# Interface substitutions in a minibinder against a Bifidobacterium GntR regulator

The target was a GntR-family transcriptional regulator from Bifidobacterium.

Target sequence: MIITVDKADALPLYEQLRRQIIAGLARGELEPGDMLPSVRRLAKDLGINLHTVNKAYAMLRDEGHIVMRRGSGAMVAPRDVGSLSQQHDREMRRMRDDIYRIAVEYKAHGGSLDEFMADVKHNASAVFQDETIDRSGDHADNQEAEEGLQ

Starting minibinder: MRTLEELGQEAFDLMWALDDELDPTFEESLARIFEVEAEIKEDYGVEAAKELLAEKQEEFLPEFEKWEKENQ

Every statement about binding is a prediction from a modelled interface, with structures and outcomes alike computed rather than measured.

## Binder helix 3 and the hydrophobic face of helix 2

E68Q seemed to diminish predicted affinity relative to the starting design, which remained the current lead. Glu68, in binder helix 3, had formed a salt bridge with target Arg40, whereas the mutant could not be placed reliably. Glutamine is similar in size but neutral, so the lost charge was the likely cause.

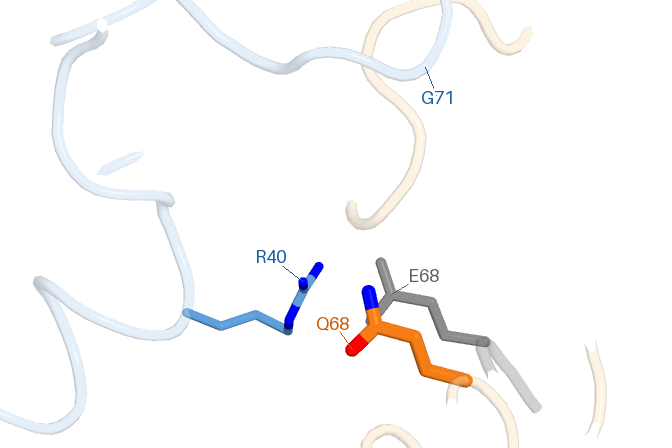
E68Q beside target Arg40 and Gly71, with the old side chain in gray, the new one in orange and target residues in blue. Each close-up shows one of several predicted models, with close polar atoms joined by dashes; a bond that most other predictions lack is treated as absent in the text.

The next substitution was L30W, which lowered predicted affinity far below that of the current lead. Leu30, in binder helix 2, had rested against His51, Asn54 and Lys55 of a target helix. No dependable binding arrangement emerged with tryptophan, perhaps because its indole was too large for this site.

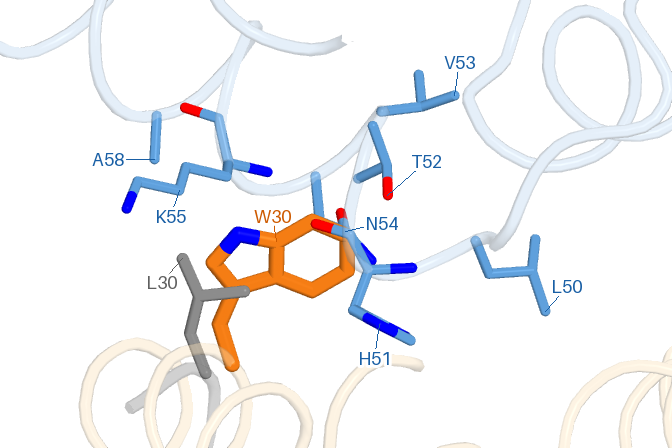
L30W laid onto the earlier design's pose, near target His51, Asn54, Lys55 and Ala58.

The binder bearing L30K was predicted to underperform the current lead by a wide margin. Its placement was uncertain, leaving no clear replacement for the leucine contacts. Lysine would have brought a positive charge into a packed site beside target Lys55, plausibly incurring both desolvation and repulsion.

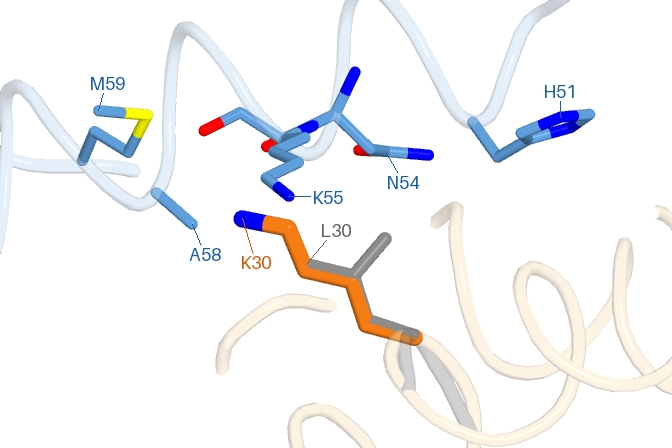
L30K laid onto the earlier design's pose, near target His51, Asn54 and Lys55.

All told, the F26P mutant was computed to bind far more weakly. Binder Phe26 had lain against target Asn54 and Met68, and the mutant yielded no trustworthy complex. Proline removed the aromatic surface and, lacking a backbone amide hydrogen, may also have disturbed helix 2.

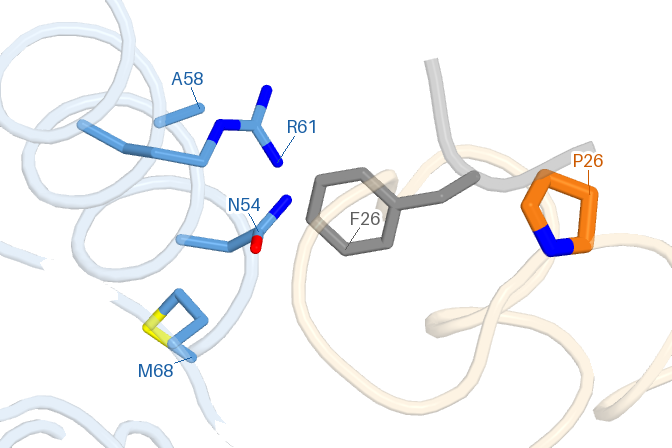
F26P with target Asn54, Ala58, Arg61 and Met68.

## The binder loop and target Arg61

Under E21P, the modelled interface became much stronger, and this mutant became the current lead. Glu21, in the loop between binder helices 1 and 2, had packed only against target Met68. Proline kept that contact and also reached target Arg69 and Arg70. Its ring probably suited the strand and adjoining loop of the target, and its restricted backbone may have steadied the binder loop. The substitution was carried forward.

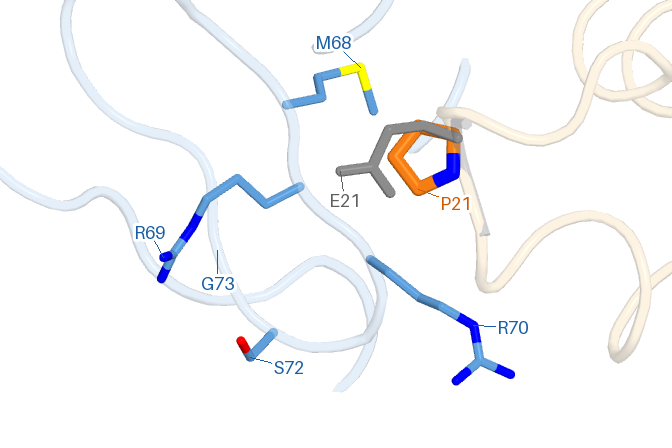
E21P with target Met68, Arg69 and Arg70.

E27H appeared to diminish predicted affinity sharply. Binder Glu27 had formed a salt bridge with target Arg61 while lying near the like-charged target Asp62. Histidine hydrogen-bonded to Arg61 instead, and the backbone of binder Pro21 gained a hydrogen bond to the same arginine. Apparently neither these bonds nor relief from repulsion compensated for the lost ion pair.

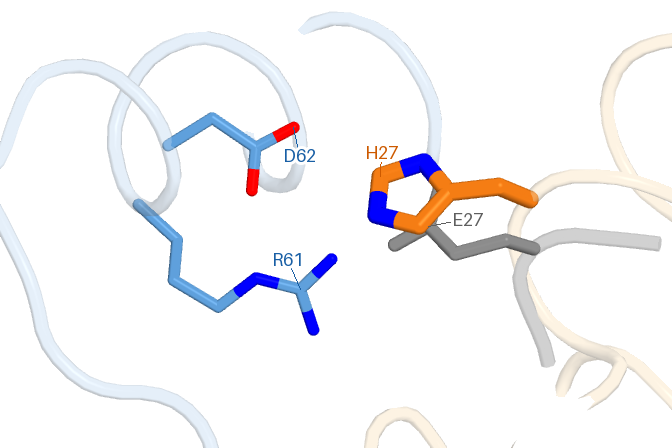
E27H with target Arg61 and Asp62.

## Around target His51

With I33Y, computed affinity fell far below that of the current lead. Ile33, in binder helix 2, had packed against target His51, but the mutant's position could not be established. The longer, polar-tipped aromatic side chain may not have fitted where the compact isoleucine did.

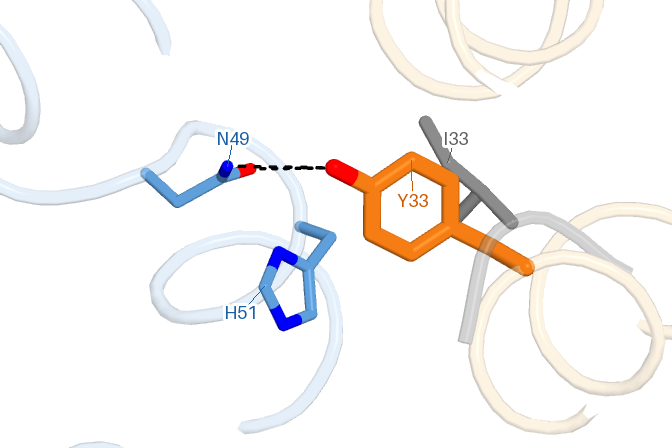
I33Y with target Asn49 and His51.

The binder bearing L18K greatly underperformed the current lead in the predictions. Leu18, in binder helix 1, had only grazed target His51 and Asn54, yet the mutant gave no reliable complex. Such slight contacts did not explain the loss; the leucine may have supported the binder's own fold.

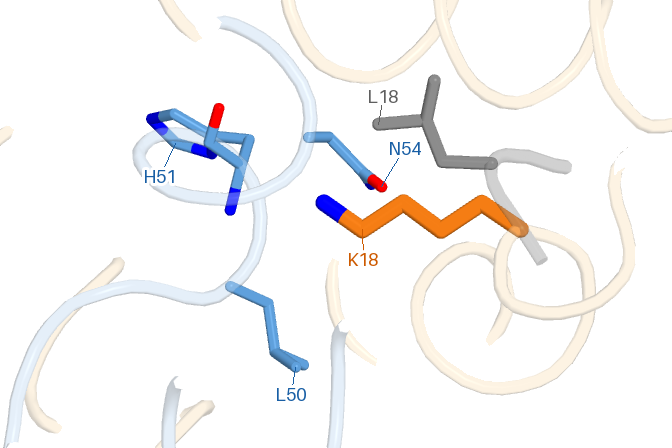
L18K with target Leu50, His51 and Asn54.

Overall, L30K, now made alongside Pro21, was again predicted to bind far more weakly. The packing of binder Leu30 against target His51, Asn54 and Lys55 gave way to an uncertain arrangement, suggesting that the altered loop could not offset a charge at this site.

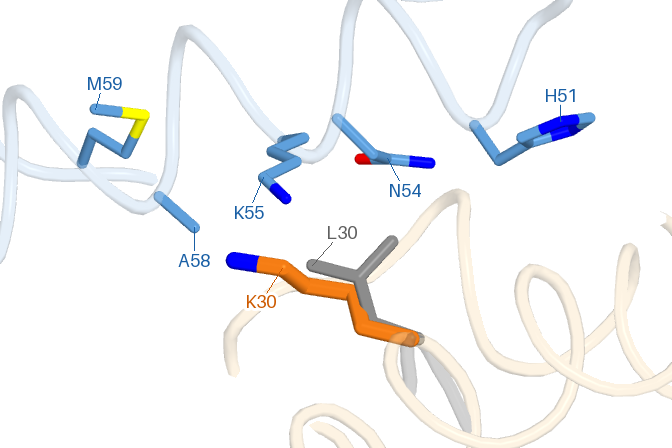
L30K superimposed on the earlier design's pose, with target His51, Asn54, Lys55 and Met59.

Under L30H, the computed interface became much weaker. Once more, no credible placement replaced the leucine's fit against the target helix. Histidine is smaller than tryptophan and usually neutral, so bulk and charge alone seemed insufficient explanations. Together, the substitutions pointed to a need for leucine's aliphatic character and shape.

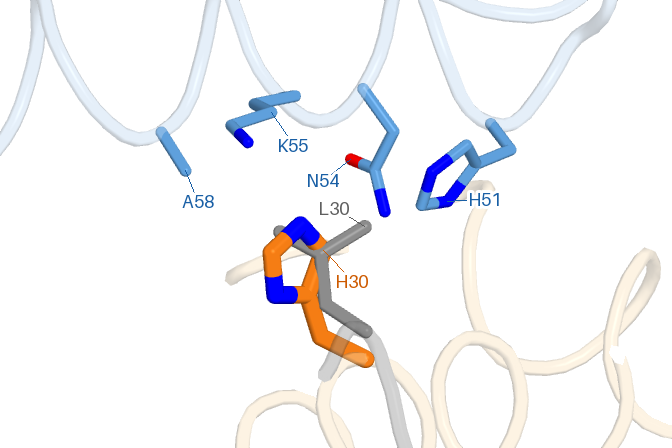
L30H with target His51, Asn54, Lys55 and Ala58.

## The target's Ile48–Asn49 loop, Arg40 and Arg70

Q57N seemed to reduce predicted affinity greatly. Gln57, in binder helix 3, had hydrogen-bonded to the backbone of target Ile48 and Leu50 while packing against target Asn49 and Leu50. Asparagine retained both interactions with Leu50 and exchanged packing on Asn49 for a hydrogen bond, but lost the bond to Ile48. Being one methylene shorter, it probably could not span both backbone sites.

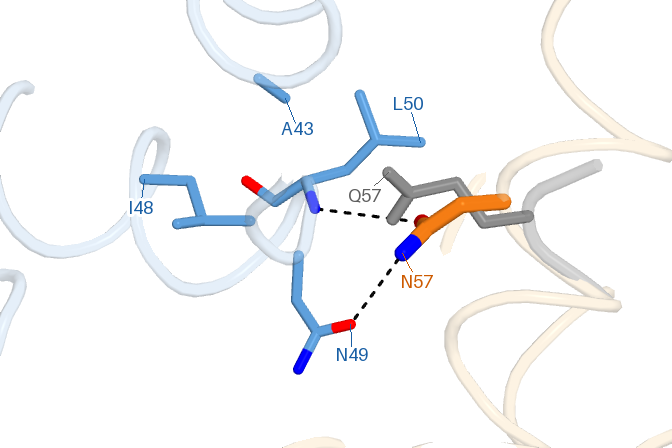
Q57N with target Ala43, Ile48, Asn49 and Leu50.

In the case of Q57L, predicted affinity was far lower than that of the current lead. The mutant could not be positioned with confidence. A leucine side chain cannot form the glutamine's hydrogen bonds, supporting the inference that this site required an amide as well as sufficient reach.

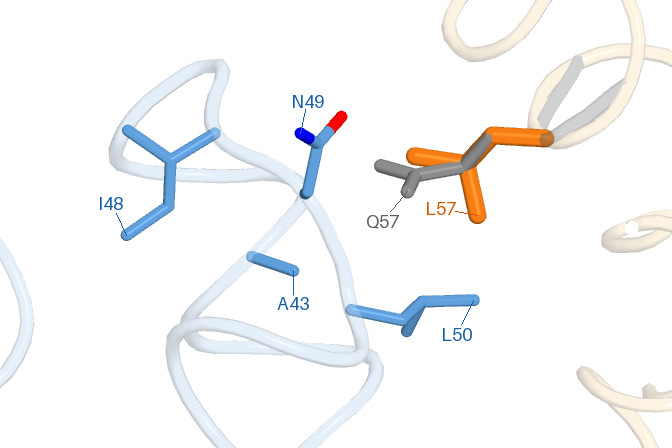
Q57L laid onto the earlier design's pose, near target Ile48, Asn49 and Leu50.

The binder bearing D19Y was predicted to perform much like the current lead and was not retained. Asp19, in binder helix 1, had formed a salt bridge with target Arg40. Tyrosine lost this and merely brushed target Arg70 and Gly71, while binder Phe26 regained a contact with target Met68 that the current lead lacked. Either the aspartate's bridge contributed little, or the new contacts offset its loss.

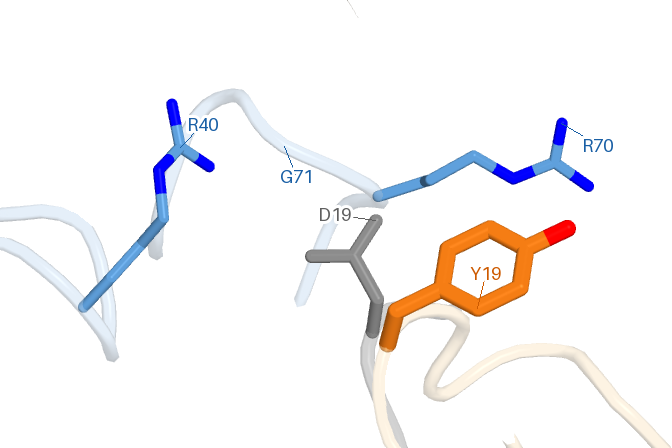
D19Y with target Arg40, Arg70 and Gly71.

All told, the L53H mutant bound far more weakly in the model. Leu53, in binder helix 3, had made only glancing contact with target Asn49 and His51, and the mutant's binding mode was unresolved. The contacts offered little explanation, although a polar ring could have disrupted packing between the binder's helices.

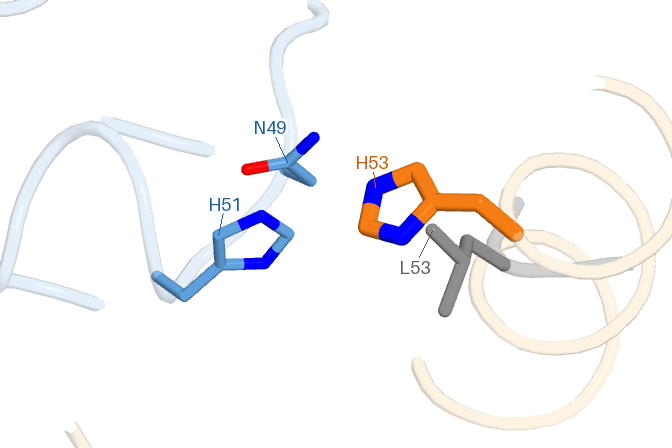
L53H with target Asn49 and His51.

Under D20N, the predicted interface became neither appreciably stronger nor weaker, and the current lead was kept. Asp20, in the binder loop, had both packed against target Arg70 and formed a salt bridge with it. Asparagine preserved only the packing, which suggested that this charge was dispensable.

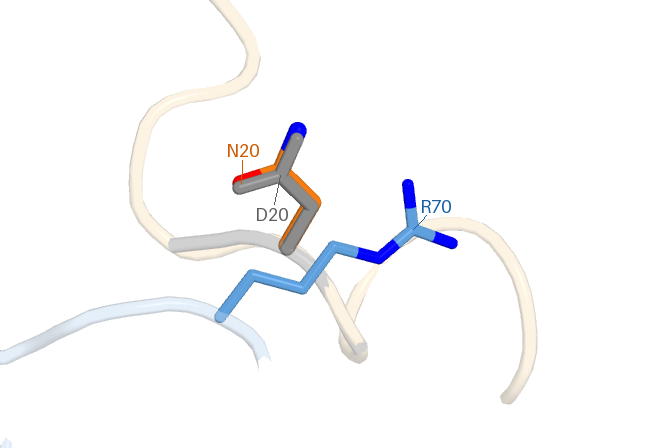
D20N with target Arg70.

D19E appeared to enhance predicted affinity and joined E21P in the current lead. Binder Glu19 kept the aspartate's salt bridge with target Arg40 and also packed against that residue. The extra methylene probably allowed it to lie along the arginine. Given the neutral result with tyrosine, the benefit seemed to come from a closer fit and not from charge alone.

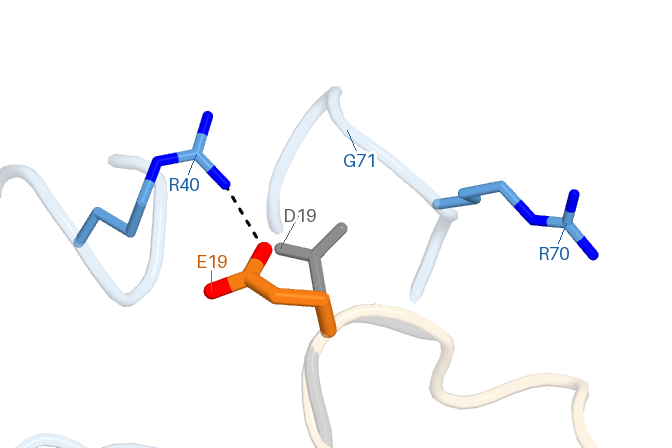
D19E with target Arg40, Arg70 and Gly71.

## Binder helix 2 at target Asn54

For F26V, computed affinity was greatly lowered relative to the current lead. In that design, binder Phe26 packed against target Asn54; valine lost this contact and only skimmed target Arg61. As with proline, the smaller side chain presumably could not cover the surface reached by the phenyl ring.

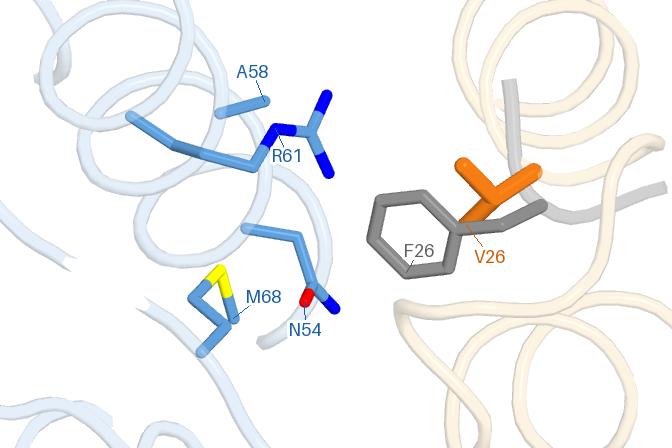
F26V with target Asn54, Ala58, Arg61 and Met68.

## The interface as a whole

The best design overall was E21P/D19E, which had a confidently modelled interface and was predicted to bind far more strongly than the starting minibinder.

Final sequence: MRTLEELGQEAFDLMWALEDPLDPTFEESLARIFEVEAEIKEDYGVEAAKELLAEKQEEFLPEFEKWEKENQ

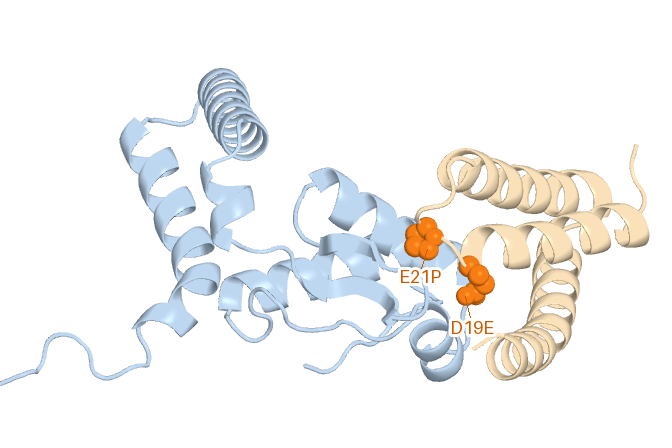
The final complex, with the target in pale blue, the binder in pale orange and the E21P/D19E side chains as orange spheres.

The predictions favored a hydrophobic binder face against the target helix bearing Leu50, His51, Asn54 and Lys55, with an aromatic ring at binder position 26 and compact aliphatic side chains at 30 and 33. Binder Met15, Phe34, Phe60, Leu61 and Phe64 added packing, and binder Glu37 a hydrogen bond, but none of these was varied. In the binder loop, proline was preferred at position 21, where it lay against target Met68 and Arg69 in the final model.

Among polar contacts, the models favored glutamine at binder position 57 to reach the target backbone, glutamate at 27 to pair with target Arg61, and glutamates at 19 and 68 to engage target Arg40. The charge at binder position 20 seemed to matter less. The predictions argued against neutralizing binder Glu27 or Glu68, shortening Gln57 or removing its amide, shrinking Phe26, and placing bulky or polar side chains at positions 30 and 33. They also disfavored polar replacements for binder Leu18 and Leu53, even though both scarcely met the target.